Designing a nanobody against a staphylococcal DUF2922 protein

The target is a DUF2922 domain-containing protein from Staphylococcus kloosii, and the binder is a 113-residue nanobody.

Target sequence: MTQTLELTFTNDLKKPLKLQLSKIEHDVDATKVRNSMAALIDLDILRISKSKPTQVQSAHLIDKTIRTLFDVSTTPN

Starting nanobody: QVQLQESGGGLVQAGGSLRLSCAASGNTSSILFTGWYRQAPGKEREFVAAIFINGYTHYADSVKGRFTISRDNAKNTVYLQMNSLKPEDTAVYYCASDGGAYWGQGTQVTVSS

This is the structural model for those sequences.
């Protein structure tokens, strides 16, 4: 099961800018994530779609579950 | 909580190479990114490079193409490979977790002309 941490910032025009961190294999703390996002803004090192994030908006941990309905590559006999 | 220890600094001639290490101990599982920063005498600390838990990297413009940040998760160690060193790279280099929640003590890099 793959978890993705999606960080959403806004720029000075209040447009959302998203950064996805894939393959998160441990628990994340909401307060620590928020503080880290603020630190990334202060460092001024991120450019997302050539745009500079200036505010923290949200963070989501995305969890995806697959239930196989069929898979013809399987050879049950 | 988290302790960071830098090593690998030293004196090197311009054009030379060094590899810095940042060994982390303690509760390291929640670190989202680890970065290298440097401070020359009389100047403010500046960002050098960062590596995120998913492997993404980011570099300051002044070091792109010359420095490489990497990570060994088995050793909880982040590396900074510094190639084509210049006298202006002379500084104390610090590693930090999550932009400054925890700092190492620093390691001196001196590049002579």
């Amino acid at each position: 099961m793959t978890q993705t941490l999606e960080l959403t910032f806004t720029n000075d025009l209040k447009k959302p800018l998203k950064l996805q961190l894939s393959k998160i294999e441990h628990d994340v703390d909401a307060t620590k994530v928020r503080n880290s996002m603020a630190a990334l803004i202060d460092l001024d090192i991120l450019r997302i779609s050539k745009s500079k994030p200036t505010q923290v908006q949200s963070a989501h941990l995305i969890d995806k579950t697959i239930r196989t309905l069929f898979d013809v590559s399987t050879t049950p006999n | 909580q988290v302790q960071l220890q830098e090593s690998g600094g030293g004196l090197v001639q311009a054009g030379g190479s060094l590899r810095l290490s940042c060994a982390a101990s303690g509760n390291t599982s929640s670190i989202l990114f680890t970065g290298w920063y440097r401070q020359a005498p009389g100047k403010e600390r500046e960002f050098v490079a960062a590596i995120f838990i998913n492997g993404y990297t980011h570099y300051a413009d002044s070091v792109k193409g010359r420095f490489t940040i990497s990570r060994d998760n088995a050793k909880n160690t982040v590396y900074l490979q510094m190639n084509s060193l210049k006298p202006e790279d002379t500084a104390v280099y610090y590693c930090a977790s999550d932009g400054g929640a925890y700092w190492g003590q620093g390691t001196q890099v001196t590049v002579s002309s």

The target's site is largely hydrophobic. It includes strand residues Leu19, Gln20 and Leu21, helical residues Lys32, Ser36, Ala39, Leu40 and Leu43, and loop residues Ser22, Ile24, His26, Ile45 and Leu46. Numbering runs sequentially along each chain, without an antibody scheme. All structures and binding outcomes here are computed, and none comes from an experiment. Each trial alters the running best, initially the starting nanobody.

Trial 1 makes L32E in CDR1, where the binder's leucine rests against the target's Val33. In our computational screen, L32E is predicted to weaken binding, and it is dropped. No reliable pose emerges, perhaps because a charged carboxylate is costly beside nonpolar surface.

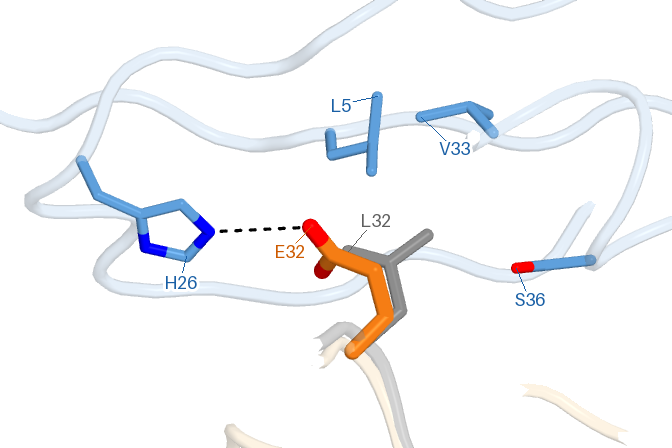
L32E near the target's Val33 and Ser36, with the old side chain gray, the new one orange and target residues blue. These views use one predicted model apiece and draw its polar contacts as dashes; the text goes by what most predictions agree on, which may be fewer bonds.

Trial 2 combines S30T and L32A in CDR1. The serine hydrogen-bonds to the target's Lys32, and the leucine meets its Val33. The thing to know about this pair is that it weakens the predicted interaction, so it is discarded. The pose is again uncertain. Alanine may leave a gap, but threonine could also be responsible.

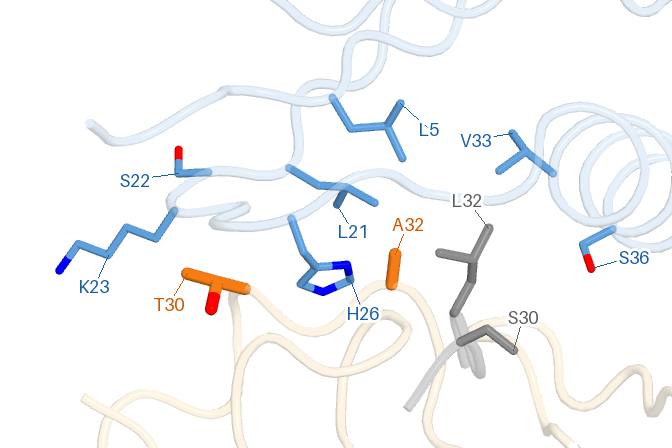
S30T and L32A, with target residues including Leu21, His26 and Val33.

Trial 3 makes S29D in CDR1, where serine grazes the target's His26. Here's the takeaway for S29D: predicted binding holds steady, and serine stays. Aspartate hydrogen-bonds to His26 and lies against it, but the bond may only repay the cost of displacing water.

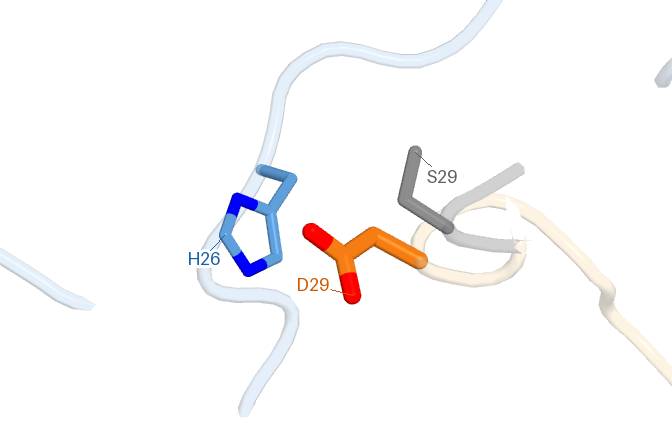
S29D beside the target's His26.

Trial 4 replaces the same lightly engaged serine through S29P. Engineered into the running best, the substitution is expected to preserve binding, and it is not adopted. Proline leans on the target's His26. Such different side chains faring alike suggests a tolerant position.

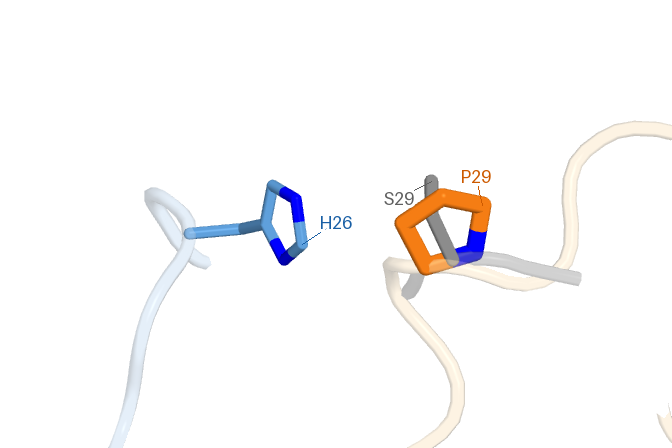
S29P with the target's His26.

Trial 5 pairs S29H with N54D in CDR2. The serine brushes the target's His26, while the asparagine contacts its Leu21. Once both are made, the binder is predicted to grip more tightly than the running best, and both are carried forward. The new His29 sits against the target's His26, and Asp54 reaches Ser22 as well as Leu21. Either added contact could explain the gain.

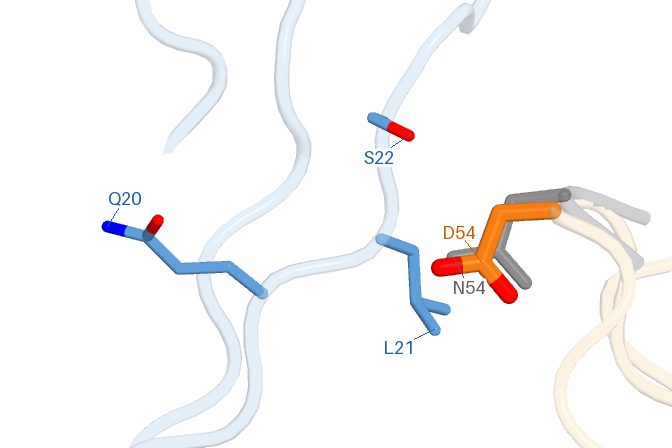
N54D alongside the target's Gln20, Leu21 and Ser22.

Trial 6 makes F33L in CDR1, whose phenylalanine lies across the target's Leu40 and Leu43. F33L, when placed in the running best, shifts predicted binding unfavorably and is rejected. The complex has no dependable pose. Leucine is hydrophobic too, but probably covers less of the helix than the ring does.

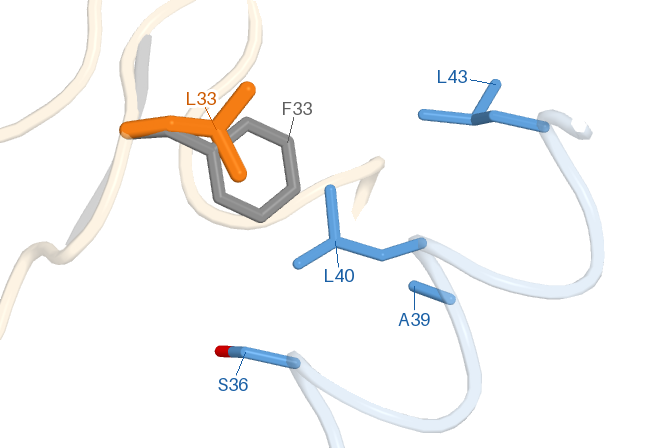
F33L facing the target's Ser36, Ala39, Leu40 and Leu43.

Trial 7 makes D98N in CDR3, where aspartate touches the target's Ser36. In the screen, D98N is predicted to weaken binding, so aspartate remains. There is no trustworthy pose to inspect. Asparagine has nearly the same shape, which suggests that the negative charge matters.

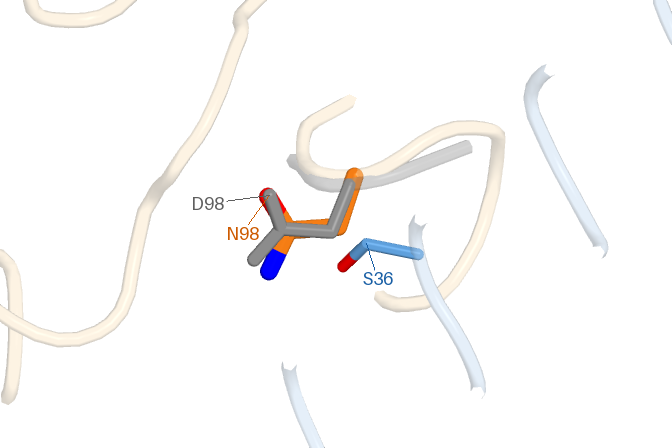
D98N next to the target's Ser36.

Trial 8 tries F33M, again replacing the ring that covers the target's Leu40 and Leu43. The thing to know about F33M is that it weakens the modelled interaction, and Phe33 stays. The pose is unresolved. With leucine and methionine both falling short, a broad, rigid ring seems to matter beyond hydrophobicity alone.

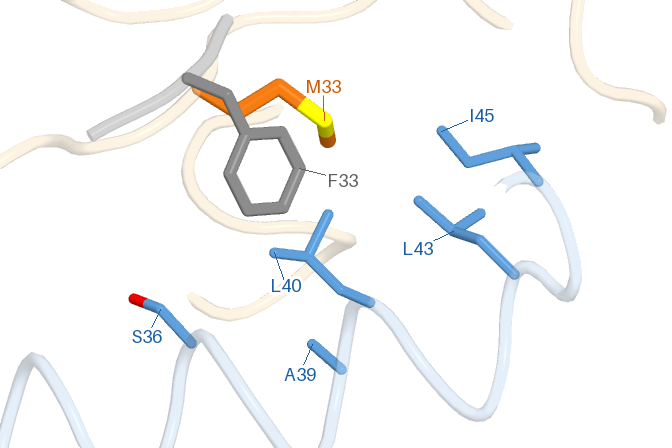
F33M with target residues including Leu40, Leu43 and Ile45.

Trial 9 combines D54R with G99Q in CDR3. The aspartate contacts the target's Leu21 and Ser22, and the glycine skims its Ala39 and Leu43. Here's the takeaway: predicted binding deteriorates, and neither is kept. No convincing pose forms. Charge reversal at 54 or crowding at 99 could be the cause.

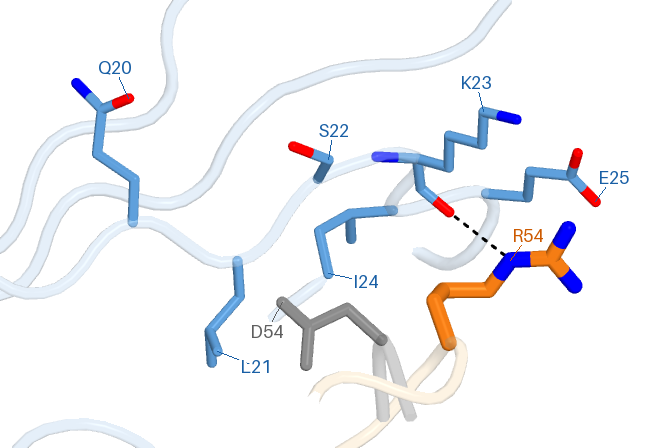
D54R beside the target's stretch from Gln20 to Glu25.

Trial 10 makes Y56Q in CDR2, where tyrosine has no lasting target contact. Engineered into the running best, Y56Q tightens predicted binding and is retained. Glutamine hydrogen-bonds to the backbone of the target's Gln20, and the binder's Phe52 gains contact with Leu19. The flexible amide probably finds a partner on the strand that tyrosine could not reach.

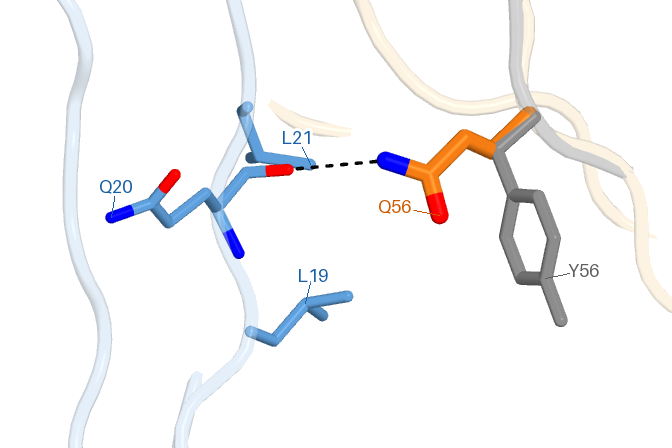
Y56Q by the target's Leu19, Gln20 and Leu21.

Trial 11 makes H58I in CDR2, where histidine hydrogen-bonds to the backbone of the target's Ile45. Once H58I is made, the binder is expected to grip far more tightly, and this design becomes the running best. Isoleucine gives up the bond and nestles against Ile45. Burying nonpolar surface is apparently worth more here than the polar contact.

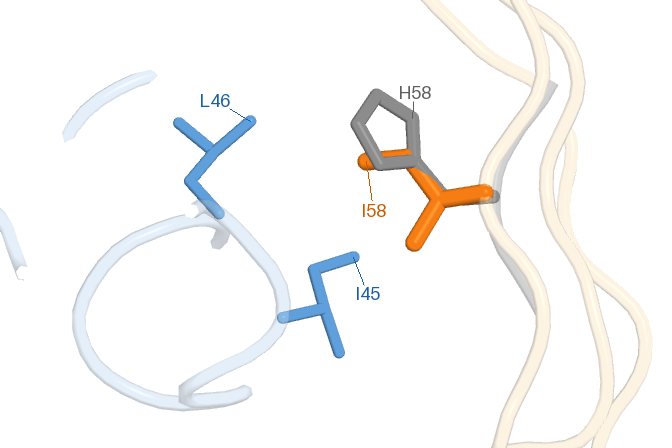
H58I opposite the target's Ile45 and Leu46.

Trial 12 joins F52Y in CDR2 with D98S. The phenylalanine contacts the target's Leu19, Leu21 and Leu40, while the aspartate now only brushes its Ser36 and Ala39. Placed in the running best, the pair shifts predicted binding sharply for the worse and is dropped. Tyrosine keeps the same neighbors, and serine hydrogen-bonds to Ser36. The binder's Leu32 trades the target's Val33 for Leu21, and Phe33 picks up Ser36. These contacts do not explain the loss, though a hydroxyl among leucines or the missing charge might.

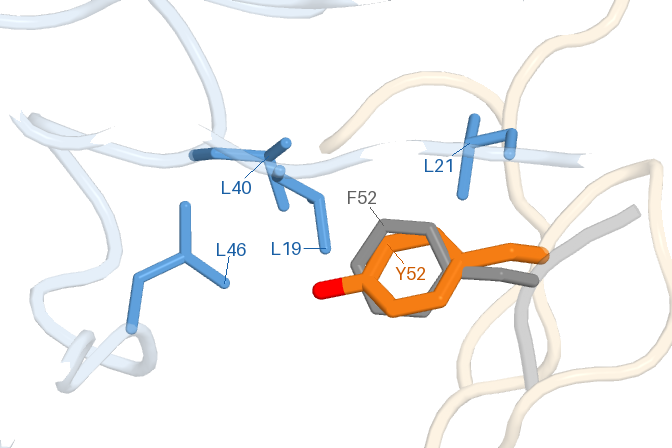
F52Y among the target's Leu19, Leu21, Leu40 and Leu46.

Trial 13 combines T28I in CDR1 with I58R. The threonine has no stable target contact, and the isoleucine rests on the target's Ile45. In the screen, the pair is predicted to weaken binding and is set aside. Ile28 stays uninvolved, while Arg58 merely grazes the target's Leu19, Ile45 and Leu46. Lost packing at 58 is the likelier cause, although it is not isolated.

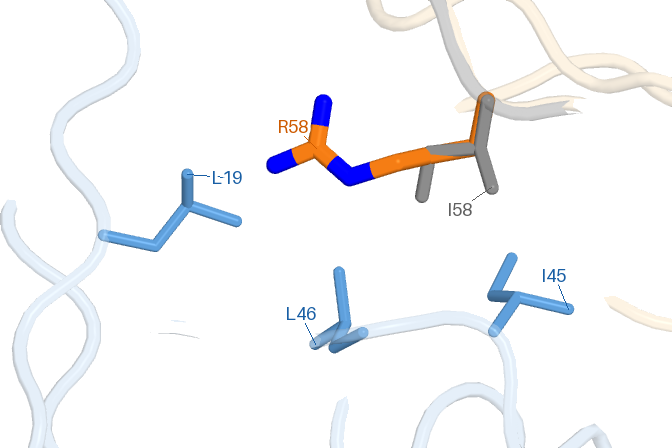
I58R near the target's Leu19, Ile45 and Leu46.

Trial 14 makes A101E in CDR3, where alanine makes no persistent contact with the target. The thing to know about A101E is that it strengthens the predicted interaction, and it is carried forward. Glutamate forms a salt bridge with the target's Lys32. The binder's Ser30 loses its hydrogen bond to that lysine, while Asp98 gains one to Ser36. Pairing the charges probably outweighs the lost bond.

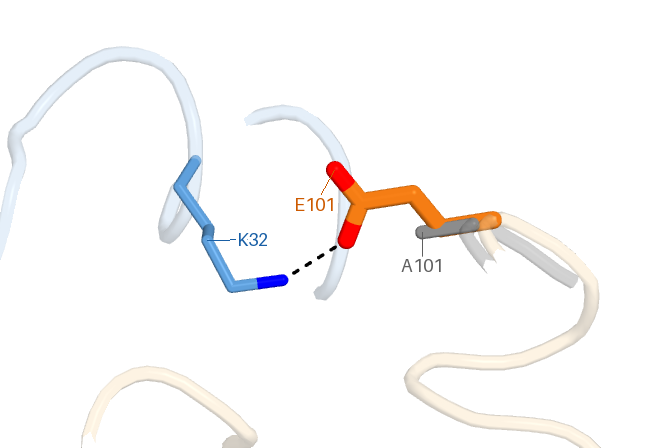
A101E and the target's Lys32.

Trial 15 makes D98T, at an aspartate that now forms a salt bridge with the target's Lys32 and a hydrogen bond with its Ser36. Here's the takeaway for D98T: predicted binding deteriorates greatly, so Asp98 stays. Threonine keeps only packing against Ser36, and the binder's Glu101 also loses its salt bridge. Asp98 may help position the lysine for both acids.

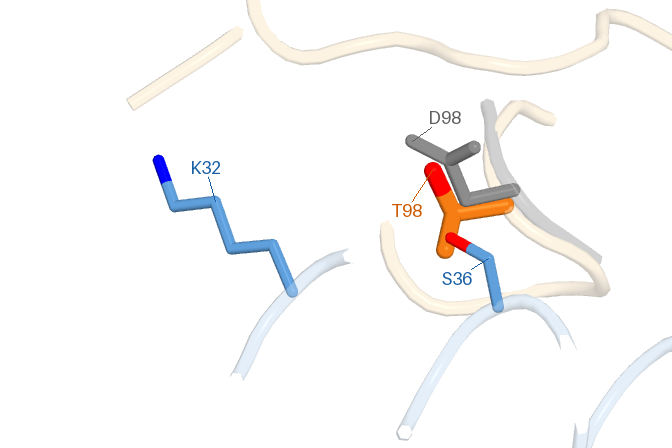
D98T with the target's Lys32 and Ser36.

Trial 16 combines the reversions D54N and E101A. The aspartate contacts the target's Leu21 and Ser22 and hydrogen-bonds to the Ser22 backbone, while the glutamate pairs with its Lys32. Engineered into the running best, the pair greatly loosens predicted binding and is rejected. Asn54 keeps the packing without the hydrogen bond, and Ala101 loses the salt bridge. The binder's Ser30 regains its bond to Lys32, but Ile53 leaves the target's Leu21. Trial 14 implicates the lost glutamate, while the share due to position 54 remains uncertain.

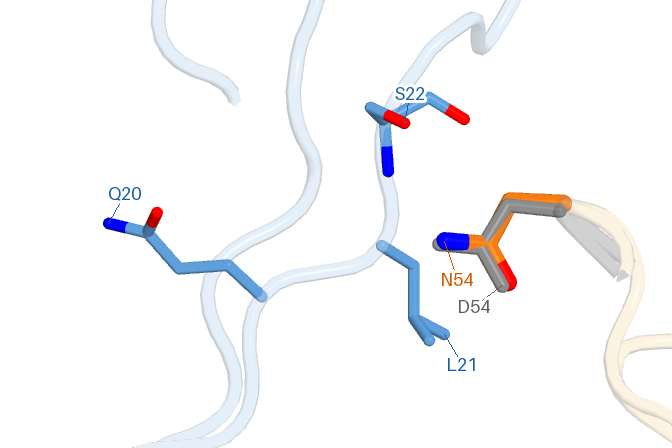
D54N against the target's Gln20, Leu21 and Ser22.

The best design overall comes from trial 14 and carries S29H, N54D, Y56Q, H58I and A101E. It is predicted to bind far better than the starting nanobody, with a confidently modelled interface.

Final sequence: QVQLQESGGGLVQAGGSLRLSCAASGNTHSILFTGWYRQAPGKEREFVAAIFIDGQTIYADSVKGRFTISRDNAKNTVYLQMNSLKPEDTAVYYCASDGGEYWGQGTQVTVSS

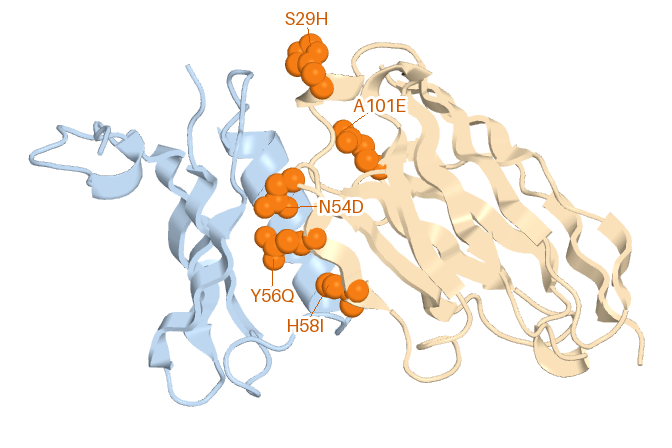
The final complex, with the target pale blue, the binder pale orange and side chains that differ from the start as orange spheres.

For this target, the predictions favor a hydrophobic center with well-placed polar partners around it. The binder's Phe33 covers the target's Leu40 and Leu43, Phe52 meets Leu19, Leu21 and Leu40, and Ile58 fits against Ile45 and Leu46. Leu32 adds nonpolar contact, as do the binder's untested Tyr37, Phe47 and Ile53. Around that center, the predictions favor acids at 98 and 101 for the target's Lys32 and glutamine at 56 for its Gln20 backbone. Aspartate at 54 suits the Ser22 backbone, though it was never tested alone, and position 29 appears permissive.

The predictions argue against a charge at binder position 32, aliphatic replacements for Phe33 and neutral replacements for Asp98. Alanine at 32, threonine at 30, tyrosine at 52, arginine at 54 or 58 and glutamine at 99 also warrant caution, although each fared poorly only alongside another substitution.